# Mutating a minibinder for a YlxR domain-containing protein

An arginine projects from a helix of the target, a YlxR domain-containing protein from Mycobacteriales, and meets a tryptophan, an isoleucine and a glutamate of a 91-residue minibinder. All structures and outcomes here are computed predictions, untested by experiment.

Target: MVHSDPSLHREKPPMRTCVGCRQCRPAAELVRLVADTGSRPPVVVIDHRKTMSGRGAWLHPDPECLGTAVQRKAFARAFRIGGLTVDSELLRREIESVATQRGRHKPATEEQVAEDMSTP

Starting binder: PIFEILIKAFEKLAKRYVKKYPNLVKESDVRIGIVKEKDIPIVFLNIKDILEAEAFKEDGEIWVIIREDDDIDLFQGELEEVLKFIEEYPQ

Modelled complex:
Amino acid sequence: MVHSDPSLHREKPPMRTCVGCRQCRPAAELVRLVADTGSRPPVVVIDHRKTMSGRGAWLHPDPECLGTAVQRKAFARAFRIGGLTVDSELLRREIESVATQRGRHKPATEEQVAEDMSTP
Amino acid sequence: PIFEILIKAFEKLAKRYVKKYPNLVKESDVRIGIVKEKDIPIVFLNIKDILEAEAFKEDGEIWVIIREDDDIDLFQGELEEVLKFIEEYPQ
Repeated sequence: MVHSDPSLHREKPPMRTCVGCRQCRPAAELVRLVADTGSRPPVVVIDHRKTMSGRGAWLHPDPECLGTAVQRKAFARAFRIGGLTVDSELLRREIESVATQRGRHKPATEEQVAEDMSTP
Repeated sequence: PIFEILIKAFEKLAKRYVKKYPNLVKESDVRIGIVKEKDIPIVFLNIKDILEAEAFKEDGEIWVIIREDDDIDLFQGELEEVLKFIEEYPQ
């Protein structure tokens, strides 16, 4: 499509930095969070499809990363939006849901017994 | 001084970015400096509104925010950790 905007030819880097643990990881391993300024007050939401406009911050789908980001007020710094609401309990449940669906948790192996444990 | 070190780090980032995307940006598009917001010095980089970065010190840590298009990479830590983060960008 020769009449596309030239800005469409520059692809985003595949790597992003988690705002919680600060590790740089492939974007596919992270969730994107945006400020939904259409709500009142503005609220941090998960951009599941990675298609929402506006500033996007990135986070491991891991409750510890969320907790660190909330404690450091990383979203307020990243988005620079006054009155921004972070519902940490709702986000935590959504983050845990994403983590379960993506990782499916490590499968239980047939060696669930530790080392050489004899079991009843 | 921390701010001169951060300015130099942003200068190096800008050179790498221009070299990587020579069809999008030129060295003449690069703006680096220091502004004050509420008495806090903020070192900034702006390349044609395509890449924007800010760095400042708060509570003994240095914060860096880099925005490329709509995506934000945020880091805070000790100066050497922050310099490593900047040096590895674009990621």

Each mutant is compared with its parent, the best design so far. Residues belong to the binder unless marked as the target's.

## L24H, I50K and F56M

Problem: Leu24 and Ile50 make no steady target contact, while Phe56 on strand 3 grazes target Arg77. True or false: L24H, I50K and F56M together boost predicted affinity.

Solution: False; predicted affinity goes down, and the binder has no reliable placement. Such sparse contacts do not explain the loss.

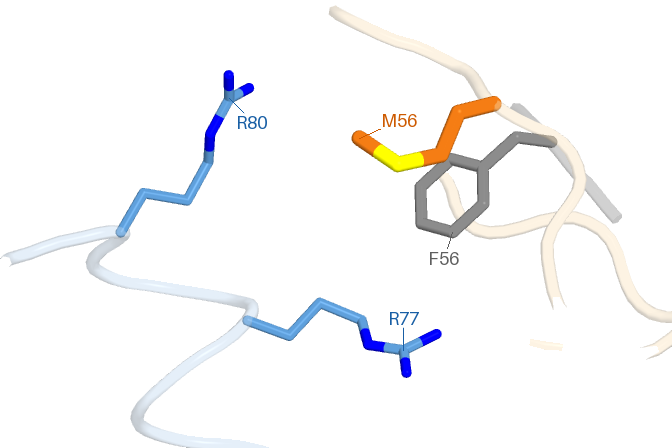
F56M near target Arg77 and Arg80, with the old side chain gray, the new one orange and target residues blue. Throughout, dashed lines are the polar contacts of just the one model drawn; some don't hold up in repeat predictions, and the text doesn't count them.

## L24W, D73E and F85Q

Problem: Asp73 on strand 5 pairs with target Arg16 and hydrogen-bonds to target Thr17, which helical Phe85 also touches. Leu24 has no steady partner. Is the L24W, D73E, F85Q mutant worth synthesizing for tighter binding?

Solution: No, it is predicted to bind far worse, with no dependable pose. Disruption around target Thr17 is plausible, but no mutation is isolated.

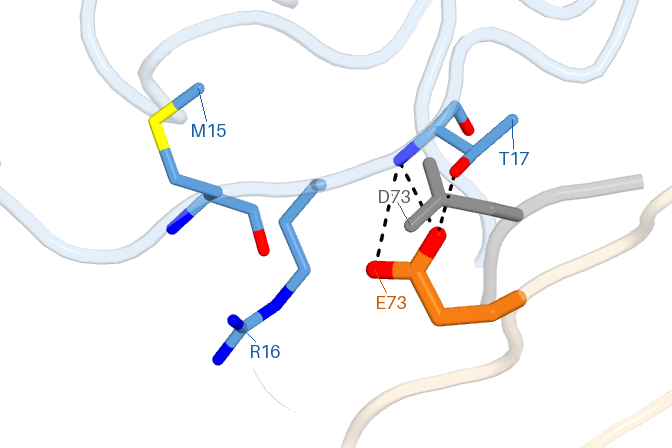
D73E beside target Met15, Arg16 and Thr17.

## E58Y, I72Q and Y89F

Problem: Glu58 pairs with target Arg77, Ile72 on strand 5 nestles against target Ala78 and Phe79, and Tyr89 lacks steady contacts. How do E58Y, I72Q and Y89F affect binding?

Solution: Very negatively, in the prediction. No convincing complex forms, perhaps because a salt bridge disappears while a polar amide enters a hydrophobic patch.

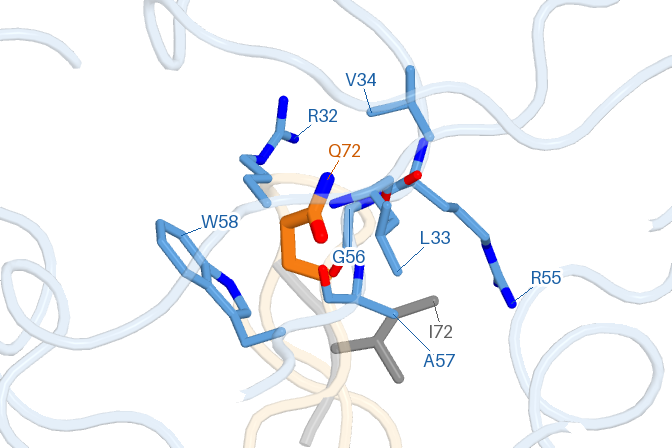
I72Q overlaid on the parent's pose, near target Arg55, Gly56 and Trp58.

## W63R

Problem: Trp63 on strand 4 lies against target Arg77. True or false: W63R costs the binder some binding.

Solution: True, much predicted binding is lost, and placement becomes uncertain. The flat indole probably supports the target arginine, which another positive charge would tend to repel.

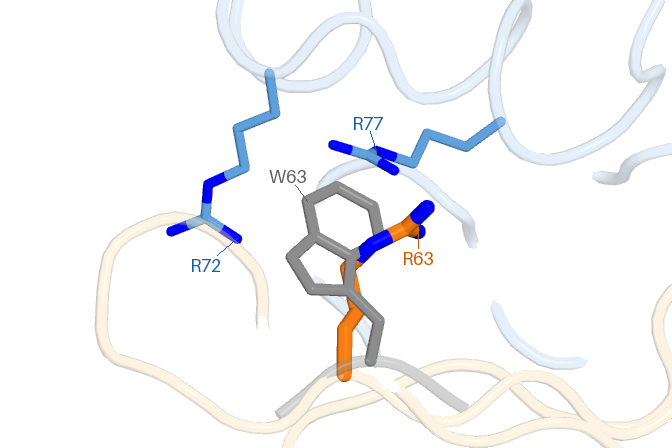
W63R overlaid on the parent's pose, near target Arg72 and Arg77.

## Q76D

Problem: Gln76 on strand 5 touches target Arg72, and its backbone hydrogen-bonds to target Arg22. Does Q76D raise, lower or preserve binding?

Solution: It raises predicted binding greatly. Asp76 keeps the backbone bond and forms salt bridges with both arginines, the likely source of the gain. Elsewhere, Asp59 now pairs with target Arg77. This mutant becomes the parent.

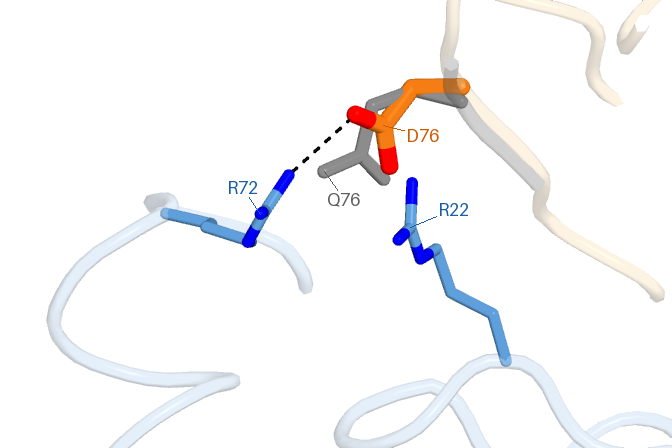
Q76D with target Arg22 and Arg72.

## V35Q, E54Q and L74M

Problem: Val35 has no steady contact, Glu54 pairs with target Arg80, and Leu74 touches target Val19 and Ala74. True or false: V35Q, E54Q and L74M boost affinity.

Solution: False; predicted affinity stays about level, and the parent remains. Gln54 loses the salt bridge, while Met74 also reaches target Ala78. These effects may cancel, or both may be small.

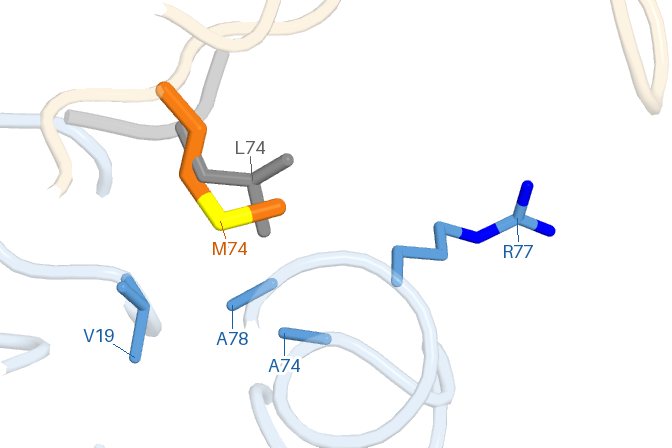
L74M among target Val19, Ala74, Arg77 and Ala78.

## W63K

Problem: Trp63 rests on target Arg77 in this parent too. Is W63K worth making for tighter binding?

Solution: No, modelled binding is far worse, without a settled pose. Like arginine, lysine replaces the ring with a positive charge, probably a poor neighbor for target Arg77.

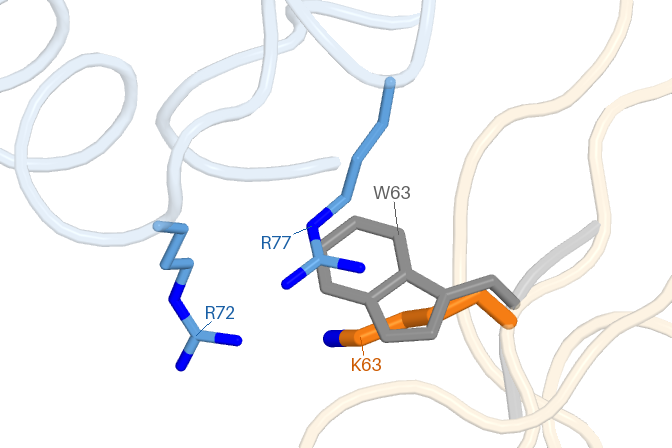
W63K superimposed on the parent's pose, near target Arg72 and Arg77.

## F75G

Problem: Phe75 on strand 5 leans against target Arg22. How is binding affected by F75G?

Solution: Predicted binding drops sharply, and no reliable complex emerges. Glycine removes the packing surface and may also loosen the strand.

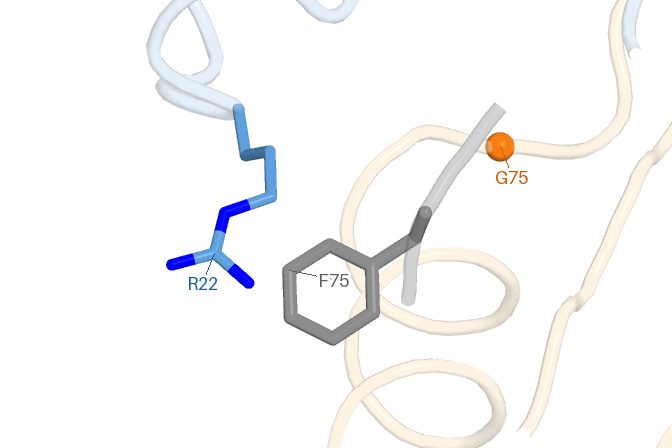
F75G overlaid on the parent's pose, beside target Arg22.

## E52Y, E58Q and G77H

Problem: On strand 3, Glu52 and Glu58 pair with target Arg55 and Arg77 respectively. Gly77 brushes target Arg22. True or false: E52Y, E58Q and G77H cost binding.

Solution: True, the predicted loss is large and the pose uncertain. Removing two acids could be responsible, as could giving position 77 a side chain.

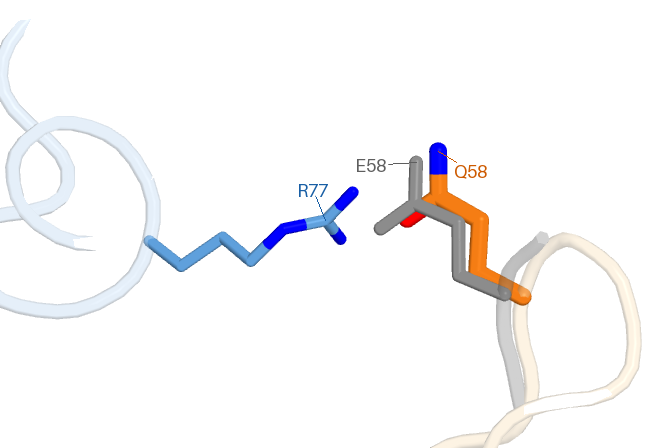
E58Q overlaid on the parent's pose, beside target Arg77.

## D59L

Problem: Asp59, in a loop, forms a salt bridge with target Arg77. Does D59L raise, lower or preserve binding?

Solution: It lowers predicted binding severely, leaving no trustworthy placement. Leucine is similarly branched but uncharged, suggesting that the carboxylate matters.

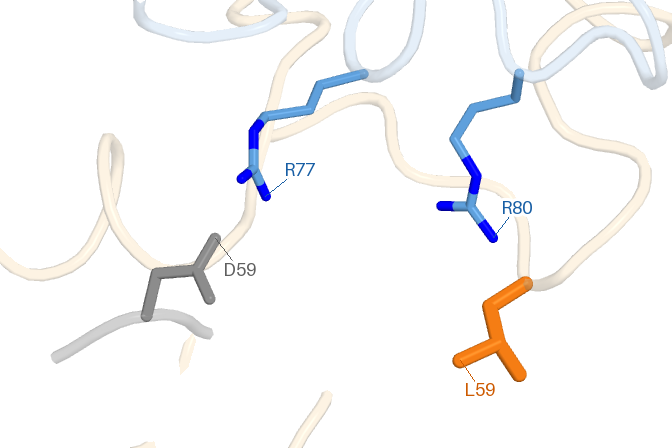
D59L superimposed on the parent's pose, near target Arg77 and Arg80.

## Q91F

Problem: Terminal Gln91 hydrogen-bonds to target Lys12 and Thr17 and touches target Met15 and Cys24. True or false: Q91F boosts affinity.

Solution: False; computed affinity holds roughly steady, so the parent stays. Phe91 only skims target Pro13, while Tyr21, Glu68 and Asp69 engage target Arg10. The tail's contacts seem dispensable or replaceable.

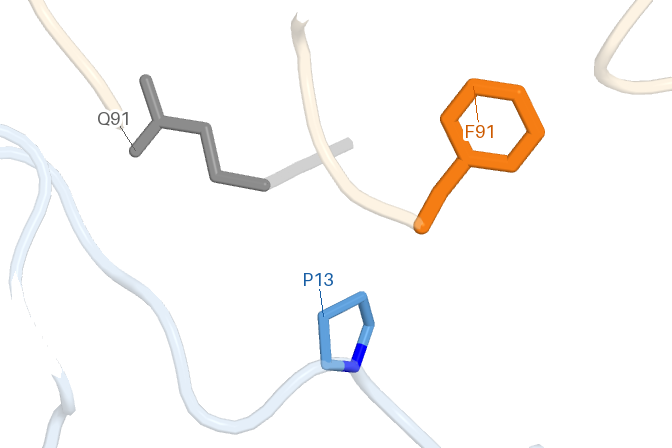
Q91F near target Pro13, with the parent laid onto the mutant's pose.

## W63P

Problem: Trp63 contacts target Arg77 from within a strand. Is W63P worth synthesizing for tighter binding?

Solution: No, expected binding is far weaker, with no clear pose. Proline adds no charge, so losing the indole is the likely common cause at this position, though proline may also distort the strand.

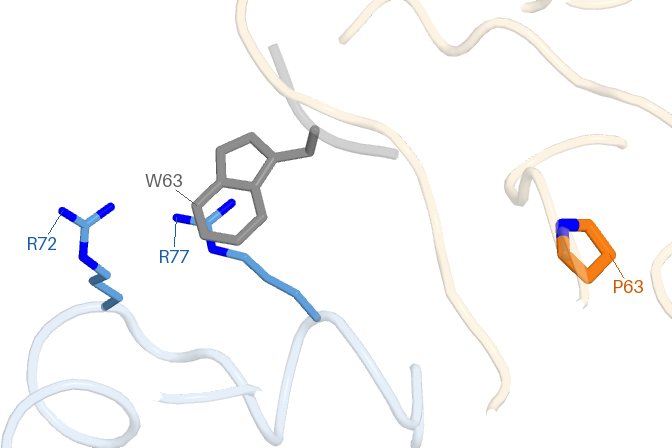
W63P overlaid on the parent's pose, near target Arg72 and Arg77.

## D71E, L74M and P90N

Problem: Asp71 on strand 5 pairs with target Arg16 and hydrogen-bonds to target Trp58. Leu74 touches target Val19 and Ala74, and Pro90 has no steady partner. How do D71E, L74M and P90N affect binding?

Solution: Positively, in the prediction, and this mutant becomes the parent. Glu71 keeps the hydrogen bond but moves its salt bridge to target Arg32, Met74 adds target Ala78, and Asn90 makes no lasting contact. Longer side chains may fit better, but none earns sole credit; L74M also appears in the earlier neutral combination.

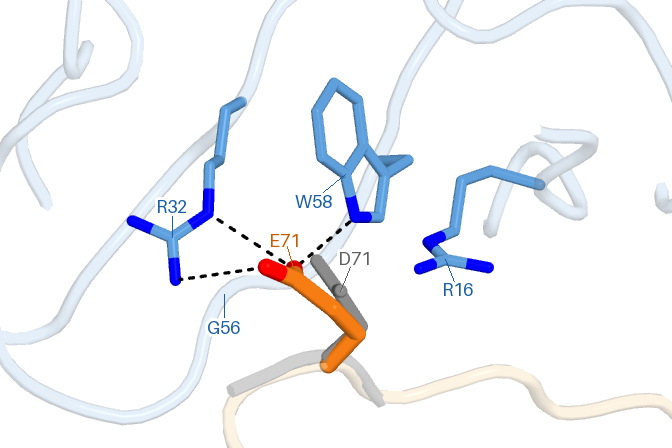
D71E among target Arg16, Arg32, Gly56 and Trp58.

## E52Y, I65W and D76W

Problem: Glu52 pairs with target Arg55, Ile65 touches target Arg77, and Asp76 bridges target Arg22 and Arg72. True or false: E52Y, I65W and D76W cost binding.

Solution: True, predicted binding falls steeply. Tyr52 loses steady contact, Trp65 shifts to target Arg55, and Trp76 lies against target Arg22, Thr68 and Arg72. Aromatic packing apparently fails to replace the lost salt bridges.

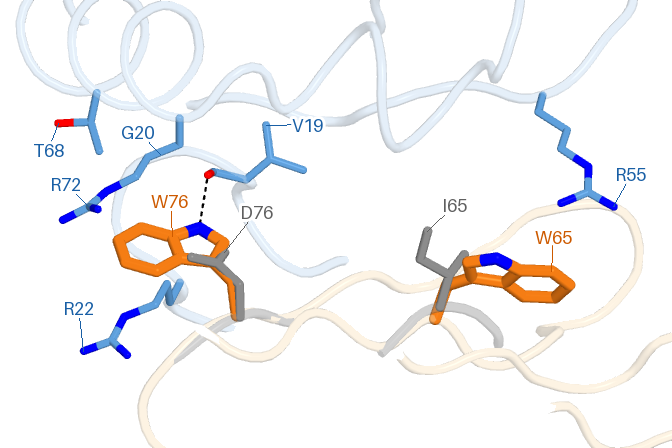
D76W and I65W near target Arg22, Arg55 and Arg72, with the parent laid onto the mutant's pose.

## G77W

Problem: Gly77 on strand 5 makes only glancing contact with target Arg22. Does G77W raise, lower or preserve binding?

Solution: It lowers modelled binding greatly, and the pose becomes unreliable. The faint contact explains little; perhaps the ring has no room.

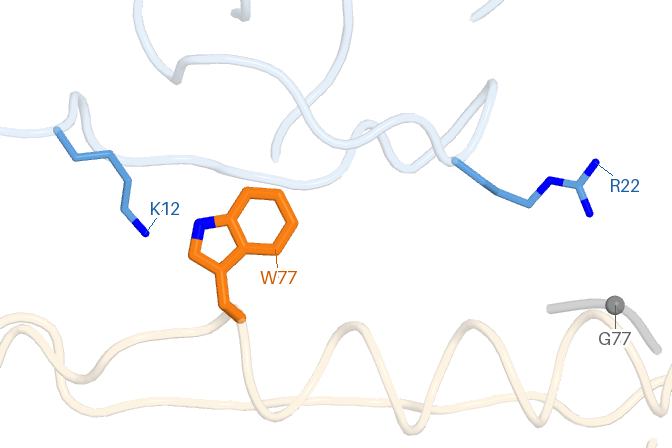
G77W overlaid on the parent's pose, near target Lys12 and Arg22.

## G77Q

Problem: Glutamine offers a slimmer, polar side chain where Gly77 grazes target Arg22. True or false: G77Q boosts affinity.

Solution: False; predicted affinity plunges, again without a credible complex. Every replacement tried here fares badly, suggesting a need for glycine's small size or backbone freedom.

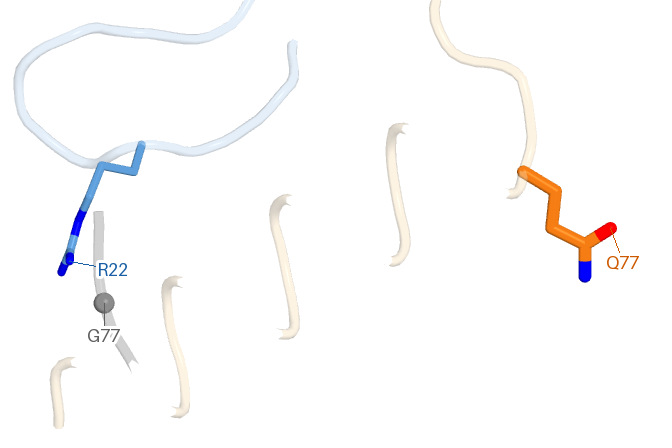
G77Q superimposed on the parent's pose, beside target Arg22.

## The best design

The best design carries D71E, L74M, Q76D and P90N. It has a confidently modelled interface and is predicted to bind far better than the start.

Final binder: PIFEILIKAFEKLAKRYVKKYPNLVKESDVRIGIVKEKDIPIVFLNIKDILEAEAFKEDGEIWVIIREDDEIDMFDGELEEVLKFIEEYNQ

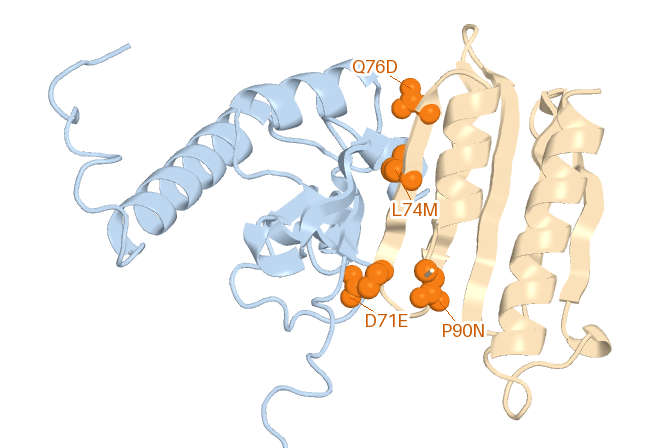
The final complex, with the target pale blue, the binder pale orange and side chains that differ from the start as orange spheres.

## What this target wants

The predictions favor acids facing the target's arginines. The clearest cases are Asp76, which meets target Arg22 and Arg72, and Asp59, which meets target Arg77. Support for Glu52, Glu58, Glu71 and Asp73 comes only from combined mutations.

They also favor aromatic rings at Trp63 and Phe75, against target Arg77 and Arg22 respectively. Less certainly, they favor hydrophobic residues at positions 72 and 74 on strand 5, whose backbone hydrogen-bonds to target Gly56. Terminal position 91 appears more tolerant.

To preserve predicted binding, keep Gly77, avoid removing those rings or placing positive charge at position 63, and resist trading the acids at 59 and 76 for hydrophobic bulk.